# Shaping a nanobody against a bacterial CRM domain

The target is a CRM domain-containing protein from Amylolactobacillus, and the sequence used here may be just one domain of it.

Target sequence: MLNGKQKRYLRSLAMKQRATMQVGKAGITEAVIKQLQNEIEKNELLKISLLQNTVVEPAEVQVEIQATDATIEFVQKIGRNMVFYKRATEPKNRNISAHVGKLK

The site takes in two stretches of the target. One runs from a loop at Lys25 to Thr29 into a helix bearing Glu30, Ile33, Lys34 and Gln37. The other runs from loop residues Val55 and Glu57 into a helix spanning Ala59 to Thr68.

The binder was a 113-residue nanobody, numbered sequentially along its chain rather than by an antibody scheme.

Starting sequence: QVQLVESGGGLVQPGRSLRLSCAASGYTGTIAYMAWYRQAPGKQRELVASITILGPTKYADSVKGRFTISRDNGKNTVYLQMNSLKPEDTAVYYCNVGVLKYWGQGTQVTVSS

The predicted pose of the binder on its target:
């Protein structure tokens, strides 16, 4: 569970990143969730763009993602972008989480 | 104009079962999040059960093992099978779609001897 200092750090990182995933007309599918799981494991911080034509609401996206993996943390919503964080299970991928763990 | 129609409430004795249904109309596509909430007199509305489009479910501790949520994606309909009903299950039950966005009118469930 992230504290306030950790969340502020993650938000600052997310401001510099481009969205790497999109949710469009098809909404949340198993393919979208699988891609999310792979990318968040590799990069730990993930920005998703909700395309204008999507039928899903931001809250539904968050609930579906966290229902799939409760360890995924919601960081923030910036316009139509949503940012999620998960500490990678593979130590070699723990670049962001290595620093997050030092913020107390 | 999303409309939610609940059915299946009623008065039953303790230990009996009821099955609630909620059909959603006016929604484009398949609804991602569907849930049942309840509100007893003098209490706040609480989550009873939820189900997402990919299948994961969540239950309040007080109903685990007794209640089962399910959905029919083709009909945008959510169900709540309520077994082994207790007096403390007495409440108005509300269908929710879109994570607190759309609500039904509610259906009364009363468990009393």
């Amino acid at each position: 569970m992230l504290n306030g200092k950790q969340k502020r750090y993650l938000r600052s990182l997310a401001m510099k990143q481009r969205a790497t995933m999109q949710v469009g007309k098809a909404g949340i599918t198993e393919a979208v969730i699988k891609q999310l799981q792979n990318e968040i494991e590799k990069n730990e911080l993930l920005k998703i763009s909700l395309l204008q034509n999507t039928v899903v609401e931001p809250a539904e996206v968050q609930v579906e993602i966290q229902a799939t993996d409760a360890t995924i943390e919601f960081v923030q919503k910036i316009g139509r972008n949503m940012v999620f964080y998960k500490r990678a299970t593979e130590p070699k991928n723990r670049n962001i989480s290595a620093h997050v763990g030092k913020l107390k | 104009q999303v409309q939610l129609v609940e059915s299946g409430g009623g008065l039953v004795q303790p230990g009996r079962s009821l099955r609630l249904s909620c059909a959603a109309s006016g929604y484009t596509g398949t609804i991602a999040y569907m849930a049942w909430y309840r509100q007893a007199p003098g209490k706040q509305r609480e989550l009873v059960a939820s189900i997402t489009i990919l299948g994961p479910t969540k239950y309040a501790d007080s109903v685990k093992g007794r209640f089962t949520i399910s959905r029919d994606n083709g009909k945008n309909t959510v169900y709540l099978q309520m077994n082994s009903l207790k007096p403390e299950d007495t409440a108005v039950y509300y269908c929710n779609v879109g994570v607190l966005k759309y609500w039904g009118q509610g259906t009364q469930v009363t468990v009393s001897s």

All structures and outcomes here were computed, and none was measured in an experiment. Each design was built on the working design, the best one so far. At first that was the starting nanobody, which had no reliably predicted position on the target.

## 1. Leu54Trp/Val99Thr

Leu54Trp/Val99Thr came out behind the starting nanobody in the prediction. It put a bulky ring in CDR2 and a hydroxyl in CDR3. Neither version docked convincingly, so there were no dependable contacts to explain the difference.

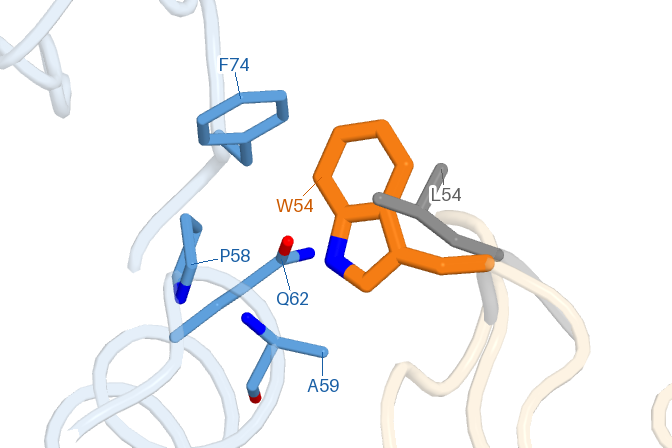
Leu54Trp near target Pro58, Ala59, Gln62 and Phe74, with the old binder laid onto the new pose, the old side chain gray, the new one orange and target residues blue. Throughout, dashed lines are the polar contacts of just the one model drawn; some don't hold up in repeat predictions, and the text doesn't count them.

## 2. Ala32Lys/Tyr33Gln

The prediction put Ala32Lys/Tyr33Gln behind as well. Long polar side chains replaced a methyl group and an aromatic ring in CDR1, but the nanobody's placement remained uncertain. Both changes were dropped.

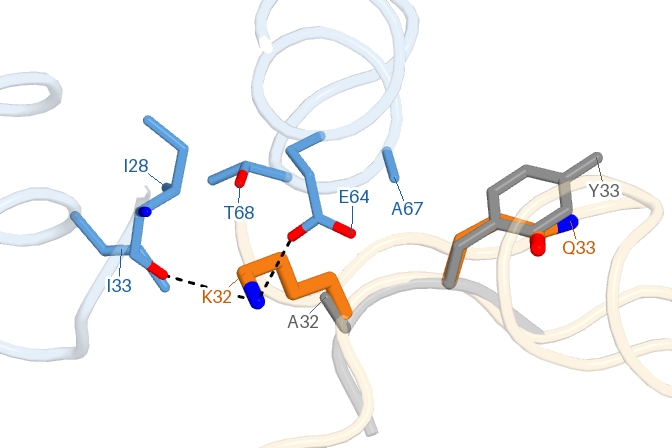
Ala32Lys/Tyr33Gln with target Ile28, Ile33, Glu64, Ala67 and Thr68, the old binder overlaid on the new pose.

## 3. Val99Ala

Val99Ala fell behind in the prediction. As a lone change, it suggested that trimming this CDR3 side chain was unhelpful, although without a trustworthy pose the loss could not be tied to any contact.

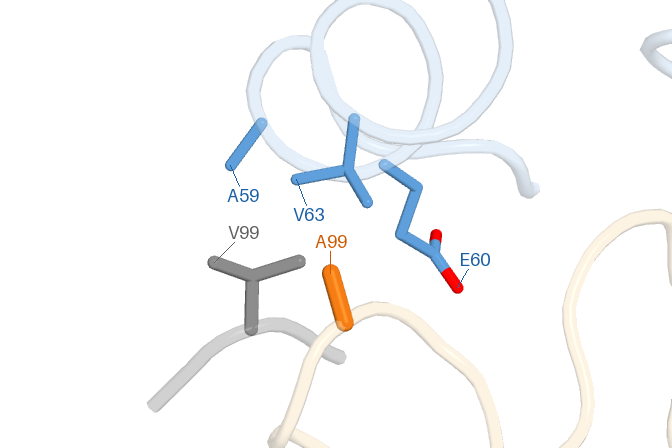
Val99Ala beside target Ala59, Glu60 and Val63.

## 4. Tyr27Trp/Val99Gln

With Tyr27Trp/Val99Gln, the design again came out behind. A larger aromatic in CDR1 and a flexible amide in CDR3 produced no settled interface in the prediction, and their separate effects could not be told apart.

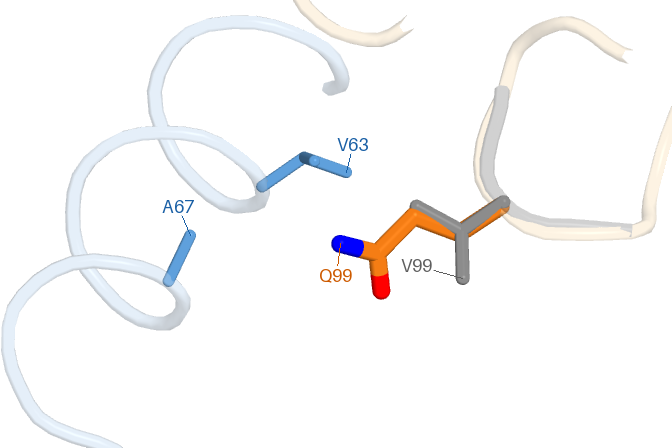
Val99Gln near target Val63 and Ala67, the old binder overlaid on the new pose.

## 5. Tyr33Leu/Gly98Tyr

Tyr33Leu/Gly98Tyr trailed the starting nanobody in the prediction. The pair removed an aromatic ring from CDR1 and added one to CDR3 in place of a flexible glycine. The docking was still too uncertain to suggest a cause.

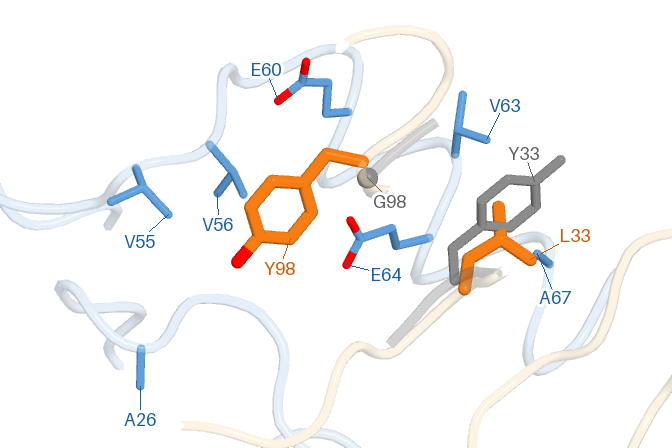
Tyr33Leu/Gly98Tyr with target Ala26, Val55, Val56, Glu60, Val63, Glu64 and Ala67, the old binder overlaid on the new pose.

## 6. Thr52Val/Leu54Tyr

Thr52Val/Leu54Tyr, both in CDR2, landed behind in the prediction. One change swapped a hydroxyl for a methyl group, and the other introduced a phenol ring. No credible binding arrangement emerged, and the starting nanobody remained the working design.

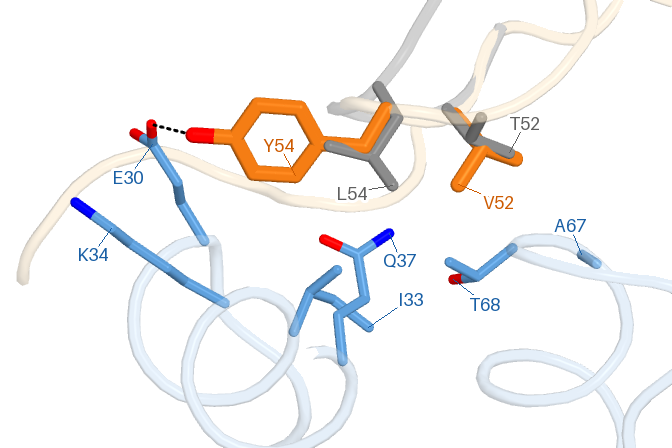
Thr52Val/Leu54Tyr with target Glu30, Ile33, Lys34, Gln37, Ala67 and Thr68, the old binder overlaid on the new pose.

## 7. Gly29Trp/Pro56Val

Gly29Trp/Pro56Val came out far ahead in the prediction. The nanobody now had a well-defined pose, with its Trp29 in CDR1 lying against target Ala26 and Val55, and its Val56 in CDR2 meeting target Ala67 and Thr68.

Tryptophan offers a broad nonpolar face where glycine has no side chain, which plausibly suited those small hydrophobic partners. Replacing proline may also have relaxed CDR2. This comparison could not divide the credit, and both changes entered the working design.

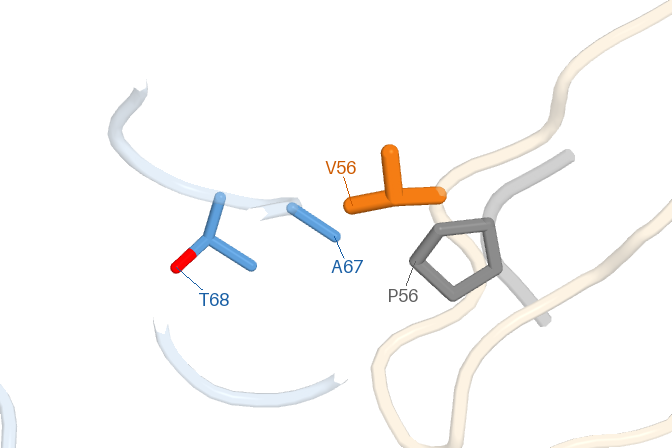
Pro56Val beside target Ala67 and Thr68.

## 8. Lys101Tyr

Lys101Tyr dropped far behind in the prediction. The nanobody's Lys101, in CDR3, had rested against target Glu57 and formed a salt bridge with it. Neutral tyrosine could not replace that charge pairing, and the pose became uncertain again. The salt bridge probably helped hold the nanobody in place, so lysine stayed.

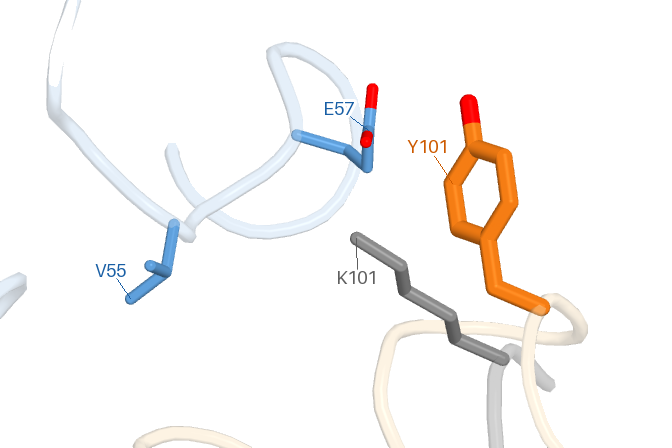
Lys101Tyr beside target Val55 and Glu57.

## 9. Tyr33His/Leu100Gly

The prediction placed Tyr33His/Leu100Gly ahead. In CDR1, the nanobody's Tyr33 had touched target Glu60 and Val63, with its backbone hydrogen bonding to Glu60 and Glu64. His33 kept the Val63 contact and the backbone bond to Glu64 but let go of Glu60. CDR3 position 100 had no consistent target contact before or after.

The contacts did not explain the gain. A smaller polar ring may have suited this acidic helix, or glycine may have eased the shape of CDR3. Both changes were carried forward.

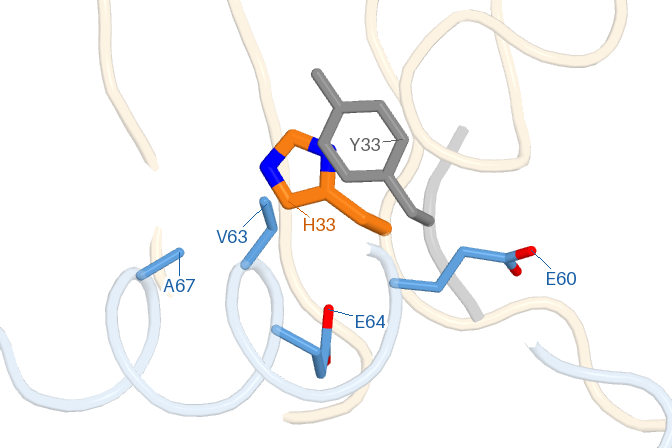
Tyr33His with target Glu60, Val63, Glu64 and Ala67.

## 10. Val56Thr

Val56Thr moved ahead of the working design in the prediction. Threonine has nearly the shape of valine, and both leaned against target Thr68 from CDR2. The new contacts appeared in CDR1, where the nanobody's Thr30 reached target Ile28 and its His33 added a side-chain hydrogen bond to target Glu64.

A more polar residue at this edge of the site may have let the whole interface seat better. Thr56 was kept.

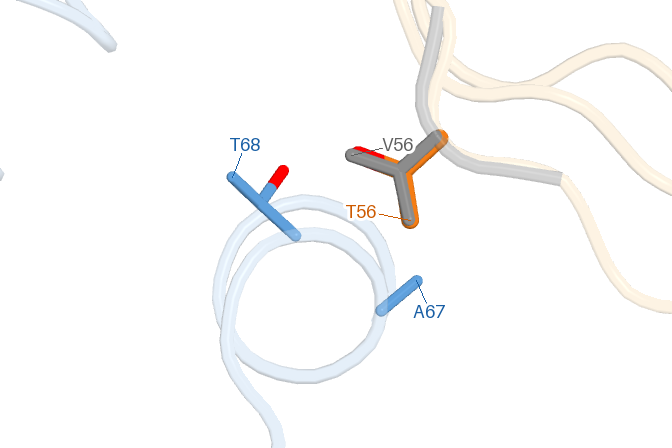
Val56Thr beside target Ala67 and Thr68.

## 11. Thr30Val/Leu54Met

Thr30Val/Leu54Met came out behind in the prediction. The nanobody's Thr30 had hydrogen bonded to the backbone of target Ala26 through both its own backbone and its hydroxyl. Valine kept the backbone bond and the contact with target Thr29, but lost the hydroxyl's bond and the contact with target Ile28.

In CDR2, Met54 met the same target residues as leucine: Glu30, Ile33 and Lys34. Elsewhere, the nanobody's Ile53 parted from target Ile33, and its Lys101 lost a hydrogen bond to the backbone of target Val55. The missing hydroxyl was a plausible cause, though methionine could have contributed.

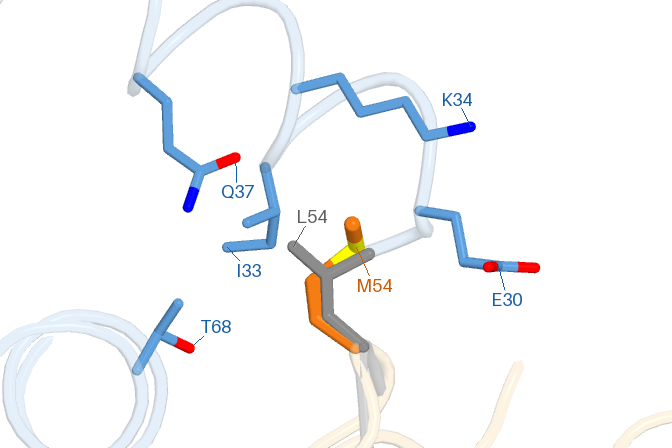
Leu54Met with target Glu30, Ile33, Lys34, Gln37 and Thr68.

## 12. Thr52Ser/Thr56Tyr

Thr52Ser/Thr56Tyr finished far behind in the prediction. The nanobody's Thr52 had nestled against target Glu64 and Ala67, whereas serine offered just a hydrogen bond to Glu64. Tyr56 left target Thr68 and lay against Glu64 and Ala67 instead.

The pose shifted. The nanobody's His33 and Ile53 picked up target Glu60, while its Trp29 lost contact with target Ala26 and its Thr30 lost its hydrogen bonds there. Reshaping CDR2 seemed to have pulled CDR1 off its footing, though neither change could be blamed alone.

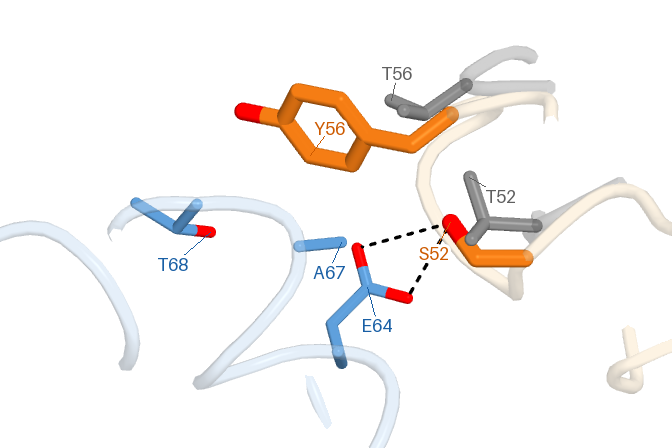
Thr52Ser/Thr56Tyr with target Glu64, Ala67 and Thr68, the old binder overlaid on the new pose.

## 13. Trp29Gly

The prediction left Trp29Gly far behind. Where tryptophan had spanned target Ala26 and Val55, glycine only grazed Ala26. The nanobody's neighboring Thr30 also lost its hydrogen bonds to Ala26 and its contact with target Ile28.

Other CDR1 residues found new partners, with Tyr27 meeting target Val55, Thr28 meeting target Lys25 and Ala32 meeting target Glu60, but these did not compensate. This single change showed that Trp29 mattered in its own right, probably by both covering nonpolar surface and positioning Thr30.

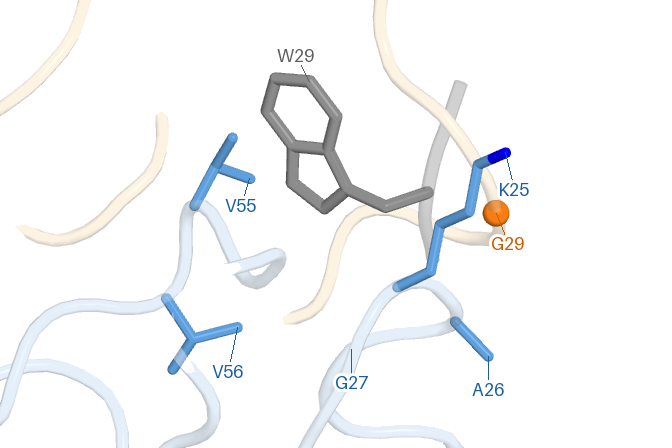
Trp29Gly with target Lys25, Ala26, Gly27, Val55 and Val56.

## 14. Ile53Leu

Ile53Leu came out far behind in the prediction. From CDR2, isoleucine had fitted among target Thr29, Glu30, Ile33 and Glu64, bridging both stretches of the site. Leucine kept the backbone hydrogen bond to Glu64, but its side chain touched only target Ile28 and Thr29.

The nanobody's Thr30 and Ala32 both lost target Ile28, and Thr30 lost its side-chain bond to target Ala26. New contacts with target Glu60 and Ala67 did not offset this. Since the two residues are isomers, the position of the branch was the likely explanation.

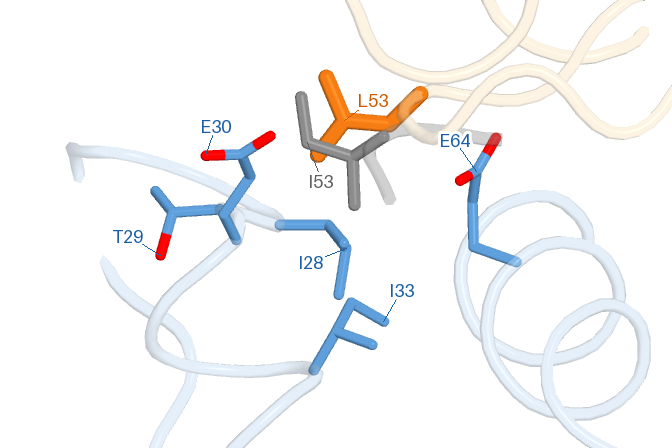
Ile53Leu with target Ile28, Thr29, Glu30, Ile33 and Glu64.

## 15. Val99Trp

With Val99Trp, the design fell far behind in the prediction. The nanobody's Val99 had sat against target Glu60 and Val63, and with tryptophan the complex could no longer be placed reliably. The ring was probably too large for the space beside the helix. Since alanine had also trailed, albeit in the starting nanobody, a modest nonpolar side chain looked the best fit.

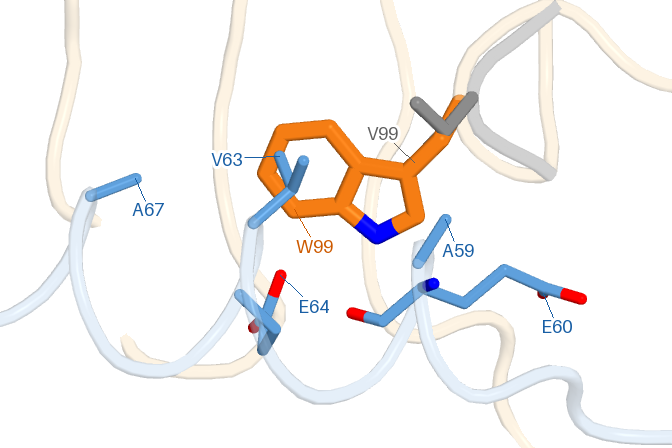
Val99Trp with target Ala59, Glu60, Val63, Glu64 and Ala67, the variant overlaid on the earlier design's pose.

## 16. Trp29Gly/His33Tyr

Trp29Gly/His33Tyr ended up far behind in the prediction. The nanobody's Gly29 again only brushed target Ala26, and its Thr30 lost its hold on target Ala26 and Ile28. Tyr33 regained its contacts with target Glu60 but lacked histidine's side-chain bond to target Glu64.

The nanobody's Tyr27 reached target Val55 and its Val99 reached target Ala59, without rescuing the design. Removing tryptophan had already been costly alone, so this said little about tyrosine versus histidine.

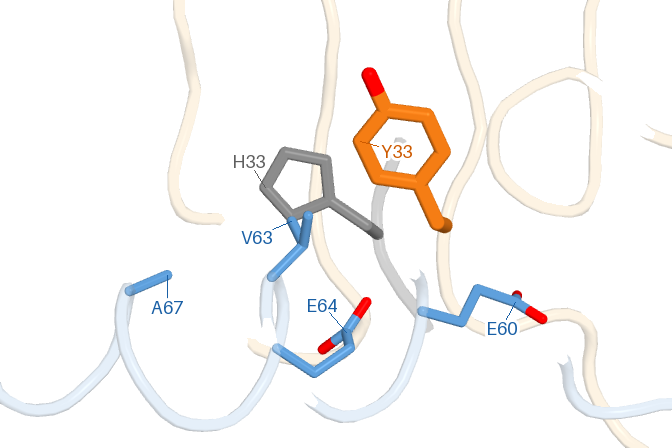
His33Tyr with target Glu60, Val63, Glu64 and Ala67.

## The best design

Design 10 was the best overall, carrying Gly29Trp/Tyr33His/Pro56Thr/Leu100Gly relative to the start. It came out far ahead of the starting nanobody in the prediction, with a confidently modelled interface.

Final sequence: QVQLVESGGGLVQPGRSLRLSCAASGYTWTIAHMAWYRQAPGKQRELVASITILGTTKYADSVKGRFTISRDNGKNTVYLQMNSLKPEDTAVYYCNVGVGKYWGQGTQVTVSS

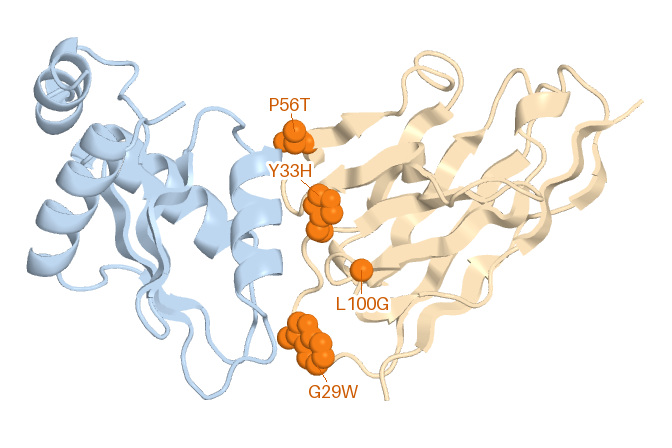
The whole final complex, with the target pale blue, the binder pale orange and side chains that differ from the start as orange spheres.

## What this target wants from a binder

In CDR1, the predictions favored a broad aromatic at position 29, with tryptophan covering target Ala26 and Val55. Next to it, Thr30 supplied a hydroxyl for the backbone of target Ala26, and small Ala32 fitted against target Ile28 and Glu64. His33 met target Val63 and hydrogen bonded to Glu64, although its benefit was never separated from that of Gly100.

In CDR2, they favored compact, branched side chains: isoleucine specifically at 53, reaching between the helices, and threonine over valine at 56, beside target Thr68. Thr52 against target Glu64 and Ala67, and Leu54 against target Glu30, Ile33 and Lys34, completed this surface, though their replacements were tried only in pairs.

In CDR3, they favored valine at 99, against target Glu60 and Val63, and a positive charge at 101 to pair with target Glu57.

The predictions argued against removing the ring at 29, moving the branch at 53, crowding position 99 or trading the lysine at 101 for tyrosine. Several designs that came out behind gained contacts elsewhere while loosening the grip of Thr30 on the target's Ala26 to Ile28 loop, so that grip looked especially worth preserving.